User: What surface of the target does the binder cover?

Expert: It covers a patch of helix, strand and loop on an 8-oxo-dGTP diphosphatase from unclassified Gammaproteobacteria, with hydrophobic side chains bordered by charged ones. Every structure and binding outcome here is computed, not measured.

User: Here are the sequences.

Target: MNYVLVDQEKNISIVAENRNLQNMHNGKHYQKVVIGLIFDNNNNVLINKRLPGKYMEGYWEFPGGKINLQEDNMSALSRELLEELGIIVSKAKPIMNYYYQYEDYMVNLDIWIIKSFLGEPKSKEGQEIAWVHPEDLFKFKLLPADQKIQDFLLAKR

Starting binder: MKIFKGFLDFLKNDDELNQLLEVLEDEEEKEKLKEIAEKVKKGEELSSEEEKFLLKIQRKIFEKWKKEEQ

Backbone model:
Amino acid sequence: MNYVLVDQEKNISIVAENRNLQNMHNGKHYQKVVIGLIFDNNNNVLINKRLPGKYMEGYWEFPGGKINLQEDNMSALSRELLEELGIIVSKAKPIMNYYYQYEDYMVNLDIWIIKSFLGEPKSKEGQEIAWVHPEDLFKFKLLPADQKIQDFLLAKR
Amino acid sequence: MKIFKGFLDFLKNDDELNQLLEVLEDEEEKEKLKEIAEKVKKGEELSSEEEKFLLKIQRKIFEKWKKEEQ
Repeated sequence: MNYVLVDQEKNISIVAENRNLQNMHNGKHYQKVVIGLIFDNNNNVLINKRLPGKYMEGYWEFPGGKINLQEDNMSALSRELLEELGIIVSKAKPIMNYYYQYEDYMVNLDIWIIKSFLGEPKSKEGQEIAWVHPEDLFKFKLLPADQKIQDFLLAKR
Repeated sequence: MKIFKGFLDFLKNDDELNQLLEVLEDEEEKEKLKEIAEKVKKGEELSSEEEKFLLKIQRKIFEKWKKEEQ
């Protein structure tokens, strides 16, 4: 098998076979993901609990998801937030991009702050959601890859 | 691009629909969107032309903020 990633269900090898050279870092393939940081008026940030059956189920994460092949980051952000939370992004700004190596695969995280949106964020997929002040994020078992986001939010206070 | 289920759900909520209507500039598009939204609320099937219209509106909204951020 010819890939950096073991798929979410151990089936990512097809991506490497398609010669997607844009998804290589240090000679390893990676999965691109997009994340939207959404704040309420009290500086609480929105997090959600990973659904049962997913890798690291029960961990908390920031809203977002995989960027599909031939999908740009902005389109992925809009699609994921509409499907997960029922909001339509109307203004957002990229703030960070970084790689994280899990035991079996690597991800590239593209982090956006959502400046404005239509609708009200709500659970559309049955996932548990929470509005959490950055100082309280330590109370939640966040994905290891999201630690850099938590650090950013604490520094920004 | 296909019509997202989340977009159809958005049309079912009056407050959210009104937010969409406020960002559209073409009065004919607003009126047609209102008509289609009523059909969606009632669970009525949309014609091929109505689906093409919704796809156009969805695309317009998604691309509007992309252009503003570039």

How do they meet?

Expert: The binder has 70 residues, so every number above 70 belongs to the target. Binder Phe4, Phe7 and Phe10 line a hydrophobic strip formed by target Leu82, Ile88 and Leu118. The binder's second helix reaches Leu118, Gly119 and Lys122, while its fourth lies near Met74 and the neighbouring strand. This is our initial working design.

User: So if I introduce Asp9Ser and Gln19Lys, does binding go down?

Expert: Yes, predicted binding drops sharply. Asp9, in the first helix, forms a salt bridge with target Lys124, and Gln19, in the second, hydrogen-bonds to the Gly119 backbone. Serine cannot keep that charge pair, and lysine adds positive charge near a lysine-bearing loop. The variant has no reliable placement, and either change could be responsible.

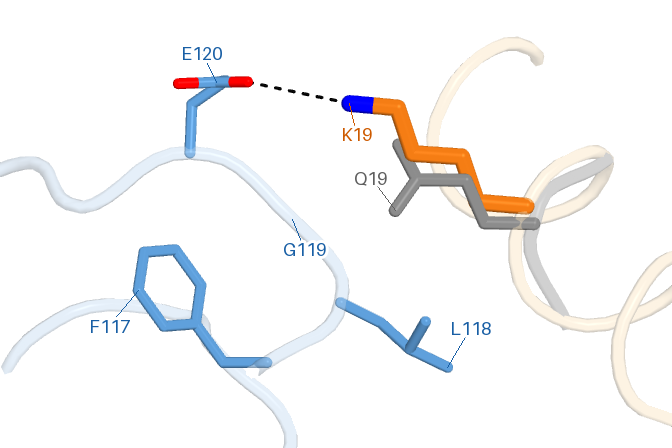
Gln19Lys near target Leu118 and Gly119, with the old side chain gray, the new one orange and target residues blue. Each close-up shows one of several predicted models, with close polar atoms joined by dashes; the text counts only contacts that most of the models share.

User: In which direction do Phe62Tyr and Trp65Gly push binding?

Expert: Steeply downward, in the prediction. In the fourth helix, Phe62 rests against target Ser78 and Leu82, while Trp65 spreads across Met74, Leu77, Trp112 and the strand from Val89 to Ala92. Tyr62 and Gly65 only graze the surface. Losing the large ring is a plausible cause, but this pair cannot establish it.

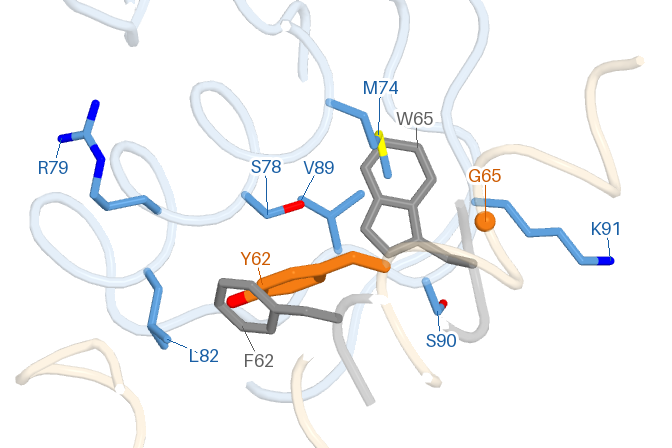
Trp65Gly and Phe62Tyr beside target Met74, Ser78, Leu82 and Val89.

User: How does the Ile3Leu and Phe62Tyr variant stack up against the working design?

Expert: Ahead of it on predicted binding, so both changes carry forward. Position 3, in the opening loop, makes no lasting contact either way. Tyr62 leaves Ser78 and Leu82 for Met74 and Ser75 and hydrogen-bonds to Asp72, while binder Phe7 picks up Leu82. That rearrangement may explain the gain, though neither change is tested alone.

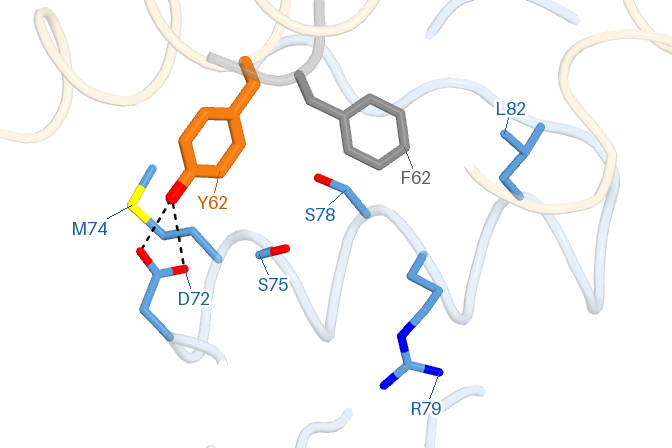
Phe62Tyr among target Asp72, Met74, Ser75, Ser78 and Leu82.

User: Should Phe7Ile and Gln19Asn go into the affinity-maturation round?

Expert: No; they are predicted to undermine binding badly. Ile7 only brushes Leu82 and Ile88, which the phenyl ring covers. Asn19, one carbon shorter than glutamine, loses the hydrogen bond to Gly119 and most of its hold on Leu118. Both side chains may lack the reach.

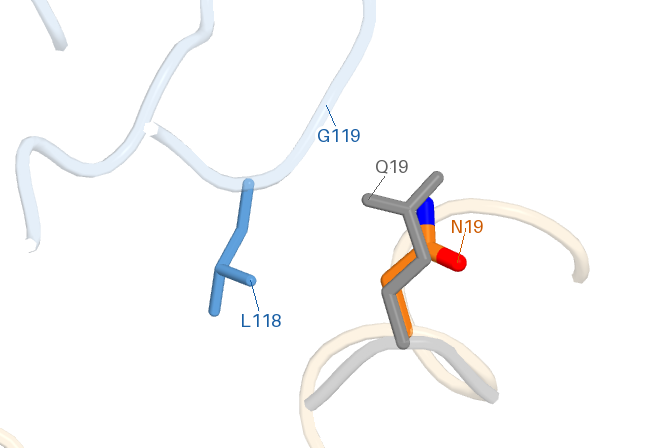
Gln19Asn beside target Leu118 and Gly119.

User: Do Phe10Arg and Lys66Arg cost us anything in binding?

Expert: Yes, much of the predicted binding is lost. Phe10 lies against Ile88, Leu118 and Gly119, a mostly nonpolar site likely to suit a charge poorly. Arginine could in principle preserve Lys66's salt bridge with Asp72, but the complex is too uncertain to tell.

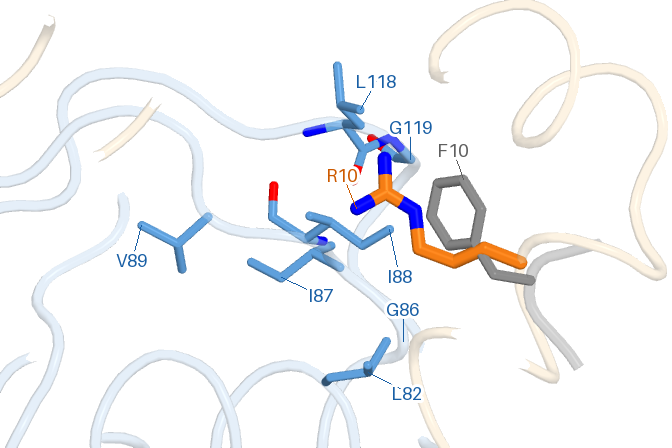
Phe10Arg near target Ile88, Leu118 and Gly119, with the variant laid onto the earlier design's pose.

User: So if I introduce Glu16Trp and Lys66Phe, does binding go down?

Expert: Yes, it is expected to fall a long way. Glu16, in the second helix, pairs with target Lys122, and Lys66 pairs with Asp72. Uncharged rings can make neither salt bridge, which may be why no dependable binding position emerges.

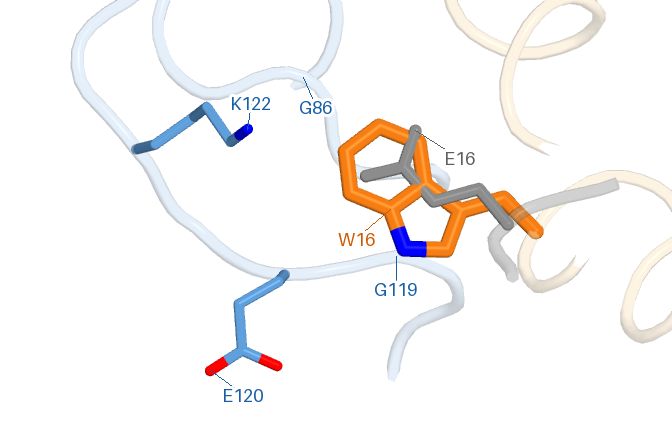
Glu16Trp near target Gly119, Glu120 and Lys122.

User: In which direction do Phe10Leu and Glu69Gln push binding?

Expert: Far downward, as modelled, with no convincing placement. Leucine stays hydrophobic but lacks the broad, flat face that Phe10 presents to Ile88 and Leu118. Glu69, at the binder's tail, touches Met74 and Pro94, and glutamine keeps its shape without its charge. I suspect position 10 more, though the effects are not separated.

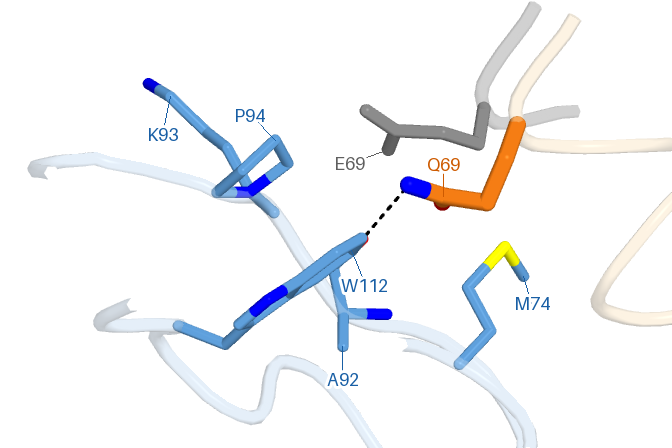
Glu69Gln near target Met74, Pro94 and Trp112.

User: How does the Tyr62Leu and Glu63Asp variant stack up against the working design?

Expert: Ahead of it in predicted binding, and both changes are kept. Leu62 gives up tyrosine's Asp72 hydrogen bond and Met74 contact, retaining only Ser75, which binder Phe4 now also reaches. Neighbouring position 63 has no persistent contact before or after. The contacts do not explain the gain, but the hydroxyl appears dispensable.

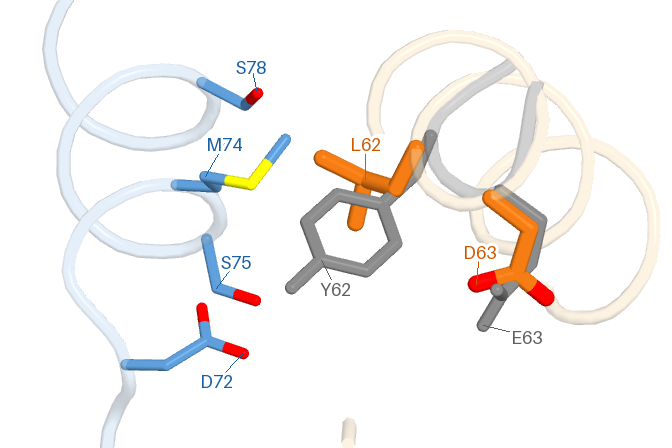
Tyr62Leu and Glu63Asp near target Asp72, Met74, Ser75 and Ser78.

User: Should Lys66Gln and Glu69Asp go into the affinity-maturation round?

Expert: No; the modelling suggests they weaken binding. Gln66 loses the Asp72 salt bridge and Met74 contact, merely skimming Lys91 and Ala92. Binder Trp65 also loses the hydrogen bond it now makes to the Ala92 backbone. Position 69 is marginal with either acid, so the missing charge pair is the likelier cause.

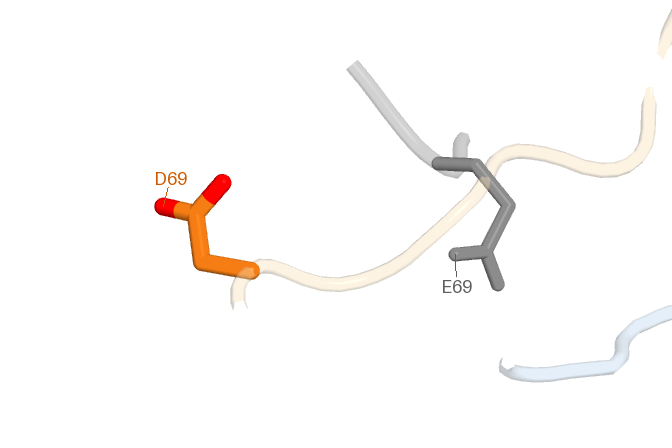
Glu69Asp, with the old binder laid onto the new pose and no target residue close enough to draw.

User: Do Phe10His and Glu16Asp cost us anything in binding?

Expert: Yes, the computed loss is large, and the binder's position becomes uncertain. Histidine puts a smaller, polar ring where Phe10 meets Ile88 and Leu118. Aspartate keeps Glu16's charge but may fall short of Lys122.

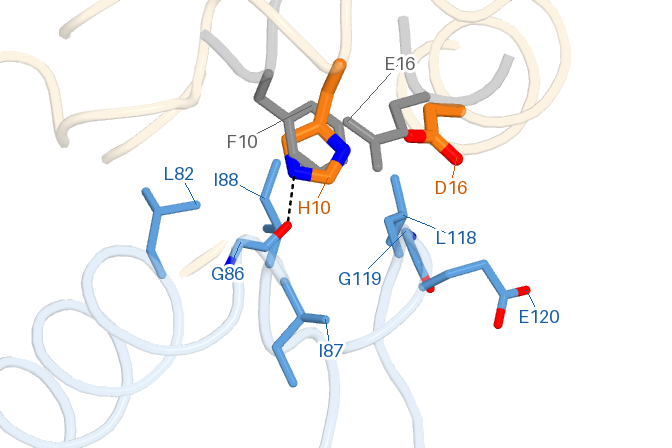
Phe10His and Glu16Asp near target Ile88, Leu118 and Gly119.

User: So if I introduce Gln58Met and Ile61Val, does binding go down?

Expert: Yes, predicted binding falls heavily, leaving no trustworthy complex. Both sit in the fourth helix, where Gln58 has no regular target partner and Ile61 leans on Ile88. Valine removes a carbon from that hydrophobic contact, but this hardly explains so large a loss.

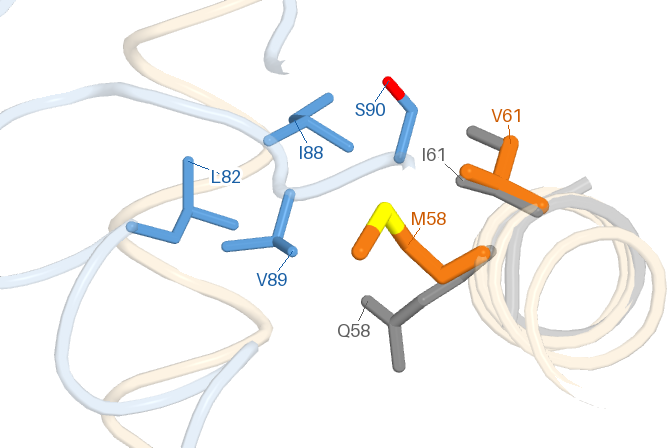
Ile61Val and Gln58Met near target Leu82, Ile88, Val89 and Ser90.

User: In which direction do Ile61Val and Lys66Gln push binding?

Expert: Downward, according to the prediction. Val61 keeps only faint contact with Ile88. Gln66 leaves Asp72 and Met74 and makes backbone hydrogen bonds with Ser90 and Ala92, while binder Lys67 reaches Pro94 and Trp112. These new contacts apparently do not repay what is lost.

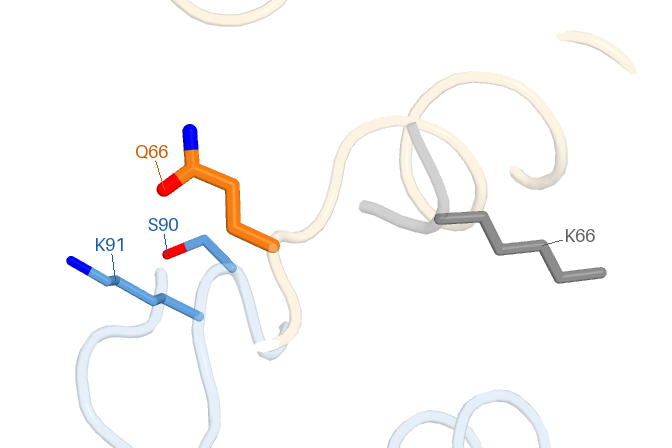
Lys66Gln near target Ser90 and Lys91, with the old binder laid onto the new pose.

User: How does the Leu8Glu and Lys66Gln variant stack up against the working design?

Expert: Far behind it on predicted binding. Gln66 touches Met74 and bonds to the Ala92 backbone but lacks the salt bridge. The binder shifts, with Arg59 taking over Asp72 and Phe4 leaving Ser75, Ser78 and Arg79. Position 8 has no stable target contact either way, so glutamate there might instead disturb the binder's own fold.

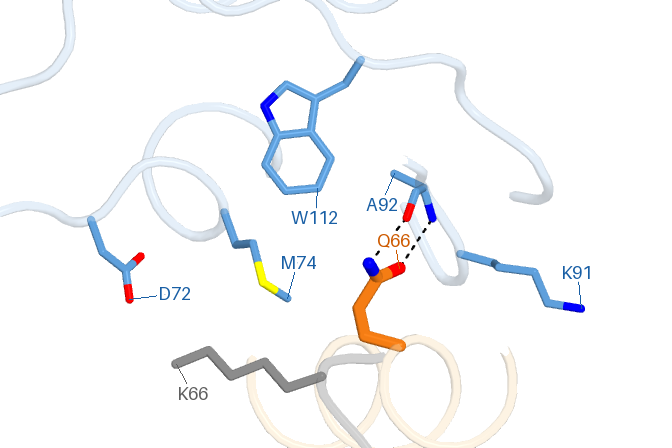
Lys66Gln among target Asp72, Met74, Lys91 and Ala92.

User: Should Phe7Trp and Asp9Tyr go into the affinity-maturation round?

Expert: No; they are expected to damage binding severely. Trp7 still meets Leu82 and Ile88, but Tyr9 replaces the Lys124 salt bridge with simple contact. Elsewhere, Gln19 loses Leu118 and Lys66 loses its pairing with Asp72, suggesting that the added bulk unsettles the wider fit.

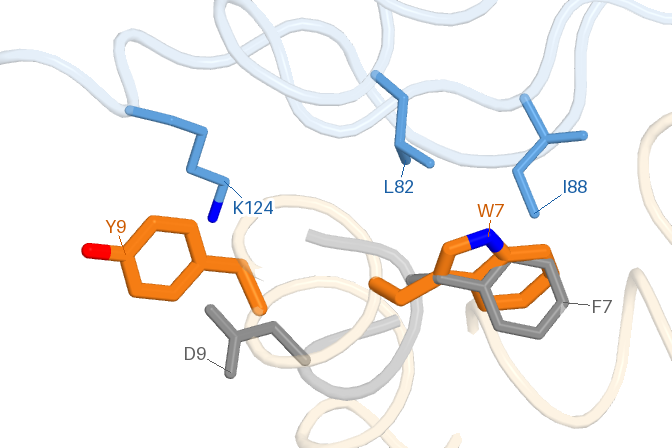
Phe7Trp and Asp9Tyr beside target Leu82, Ile88 and Lys124.

User: Do Gln19Asn and Leu20Met cost us anything in binding?

Expert: Yes, a great deal in the prediction, which finds no secure placement. Gln19 and Leu20 both sit against Leu118. Asparagine may again be too short to bond with Gly119, and flexible methionine may fit less snugly than leucine.

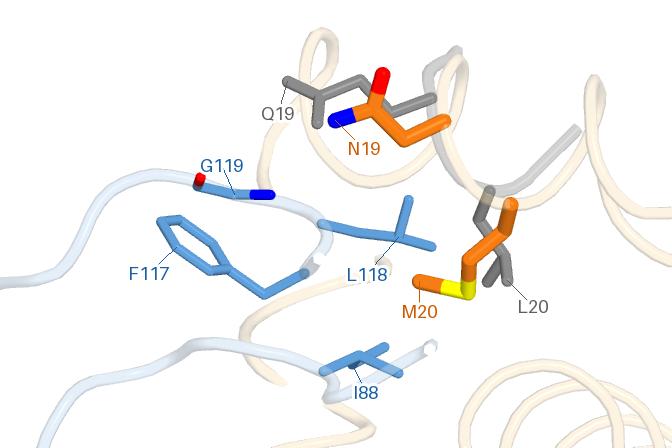
Gln19Asn and Leu20Met near target Leu118 and Gly119, with the variant laid onto the earlier design's pose.

User: So if I introduce Trp65Gly and Glu69Asp, does binding go down?

Expert: No, predicted binding holds about steady, and the working design stays. Gly65 gives up all the ring's contacts but makes a backbone hydrogen bond with Ala92, and Leu62 gains Met74. Position 69 loses its faint contacts. Glycine fared much worse alongside Tyr62, so the ring's value may depend on its neighbours. An extensive contact is not necessarily an essential one.

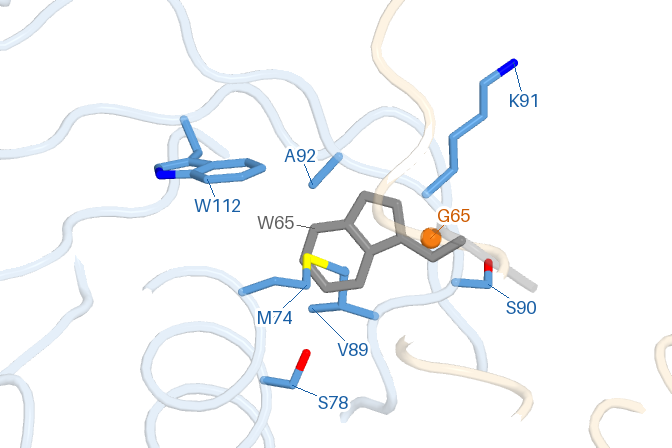
Trp65Gly beside target Met74, Val89, Ala92 and Trp112.

User: In which direction do Phe10Leu and Glu16Asp push binding?

Expert: Strongly downward in the model, with no credible bound arrangement. Leucine offers less surface to Ile88 and Leu118, and aspartate less reach toward Lys122. Each also accompanies a large loss with a different partner, which casts suspicion on both without isolating either.

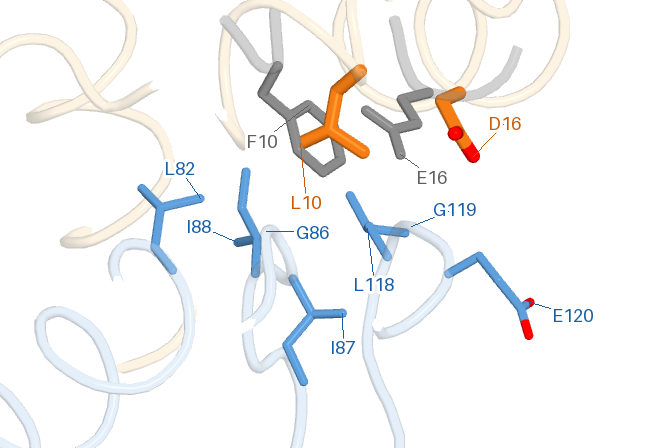
Phe10Leu and Glu16Asp near target Ile88, Leu118 and Gly119.

User: How does the Phe4Trp and Phe10Tyr variant stack up against the working design?

Expert: Behind it on computed binding. Trp4, in the opening loop, keeps Ser78 and Arg79 but loses Ser75 and Leu82. Tyr10 retains Ile88 and Leu118 while trading Gly119 for Leu82, and Asp9 loses its salt bridge. This is milder than the other trials at position 10, perhaps because a six-membered ring remains.

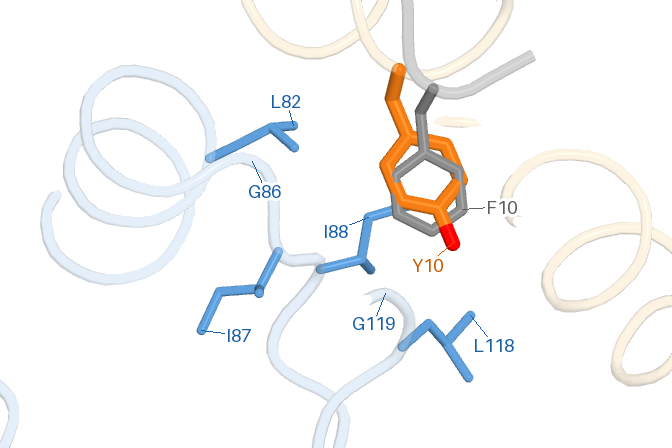
Phe10Tyr among target Leu82, Ile88, Leu118 and Gly119.

User: Should Gln19Asn and Glu69Lys go into the affinity-maturation round?

Expert: No; they are predicted to weaken binding greatly. Lys69 reaches Met74, Pro94 and Trp112, doing more than the glutamate does. But Asn19 loses the Gly119 hydrogen bond and scarcely meets Leu118, and Asp9's salt bridge goes too. All the Asn19 variants fare badly, which points toward that change.

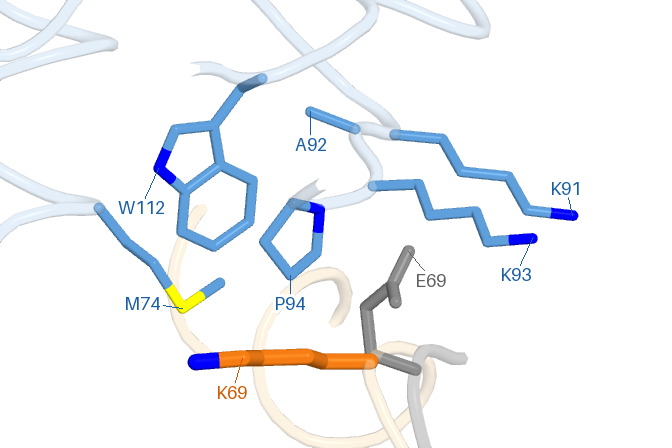
Glu69Lys near target Met74, Pro94 and Trp112.

User: Which design comes out best overall?

Expert: The working design carrying Ile3Leu, Phe62Leu and Glu63Asp relative to the start. Its predicted binding is far better than the starting binder's, and its interface is modelled with confidence.

Final binder: MKLFKGFLDFLKNDDELNQLLEVLEDEEEKEKLKEIAEKVKKGEELSSEEEKFLLKIQRKILDKWKKEEQ

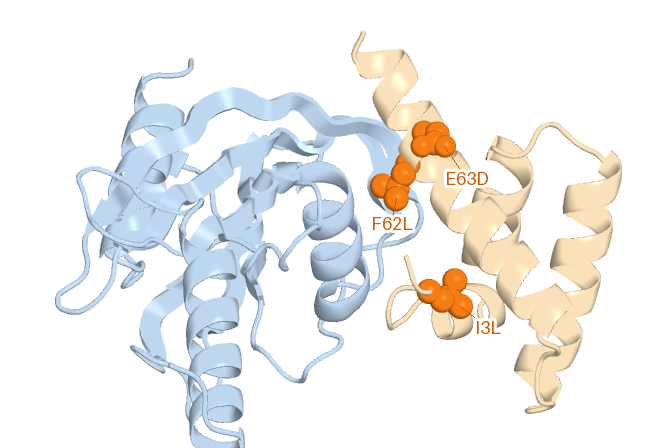
The whole final complex, with the target pale blue, the binder pale orange and side chains that differ from the start as orange spheres.

User: What does this target want from a binder?

Expert: The predictions favor phenylalanines at binder positions 4, 7 and 10 over the target's Leu82, Ile88 and Leu118 strip, supported by Leu20 and Ile61. They favor glutamine at 19, long enough to reach the Gly119 backbone, and complementary charges around the edge: Asp9 for Lys124, Glu16 for Lys122 and Lys66 for Asp72. Position 62 does best with leucine, in company with Asp63. Trp65 covers much of the surface yet seems replaceable in that setting, and position 69 appears to contribute little.

Since changes come in pairs, these preferences are inferences. The predictions argue against charged, polar or smaller side chains at 10, shortening 16, 19 or 61, removing the charge at 66, and enlarging the rings at 4 and 7.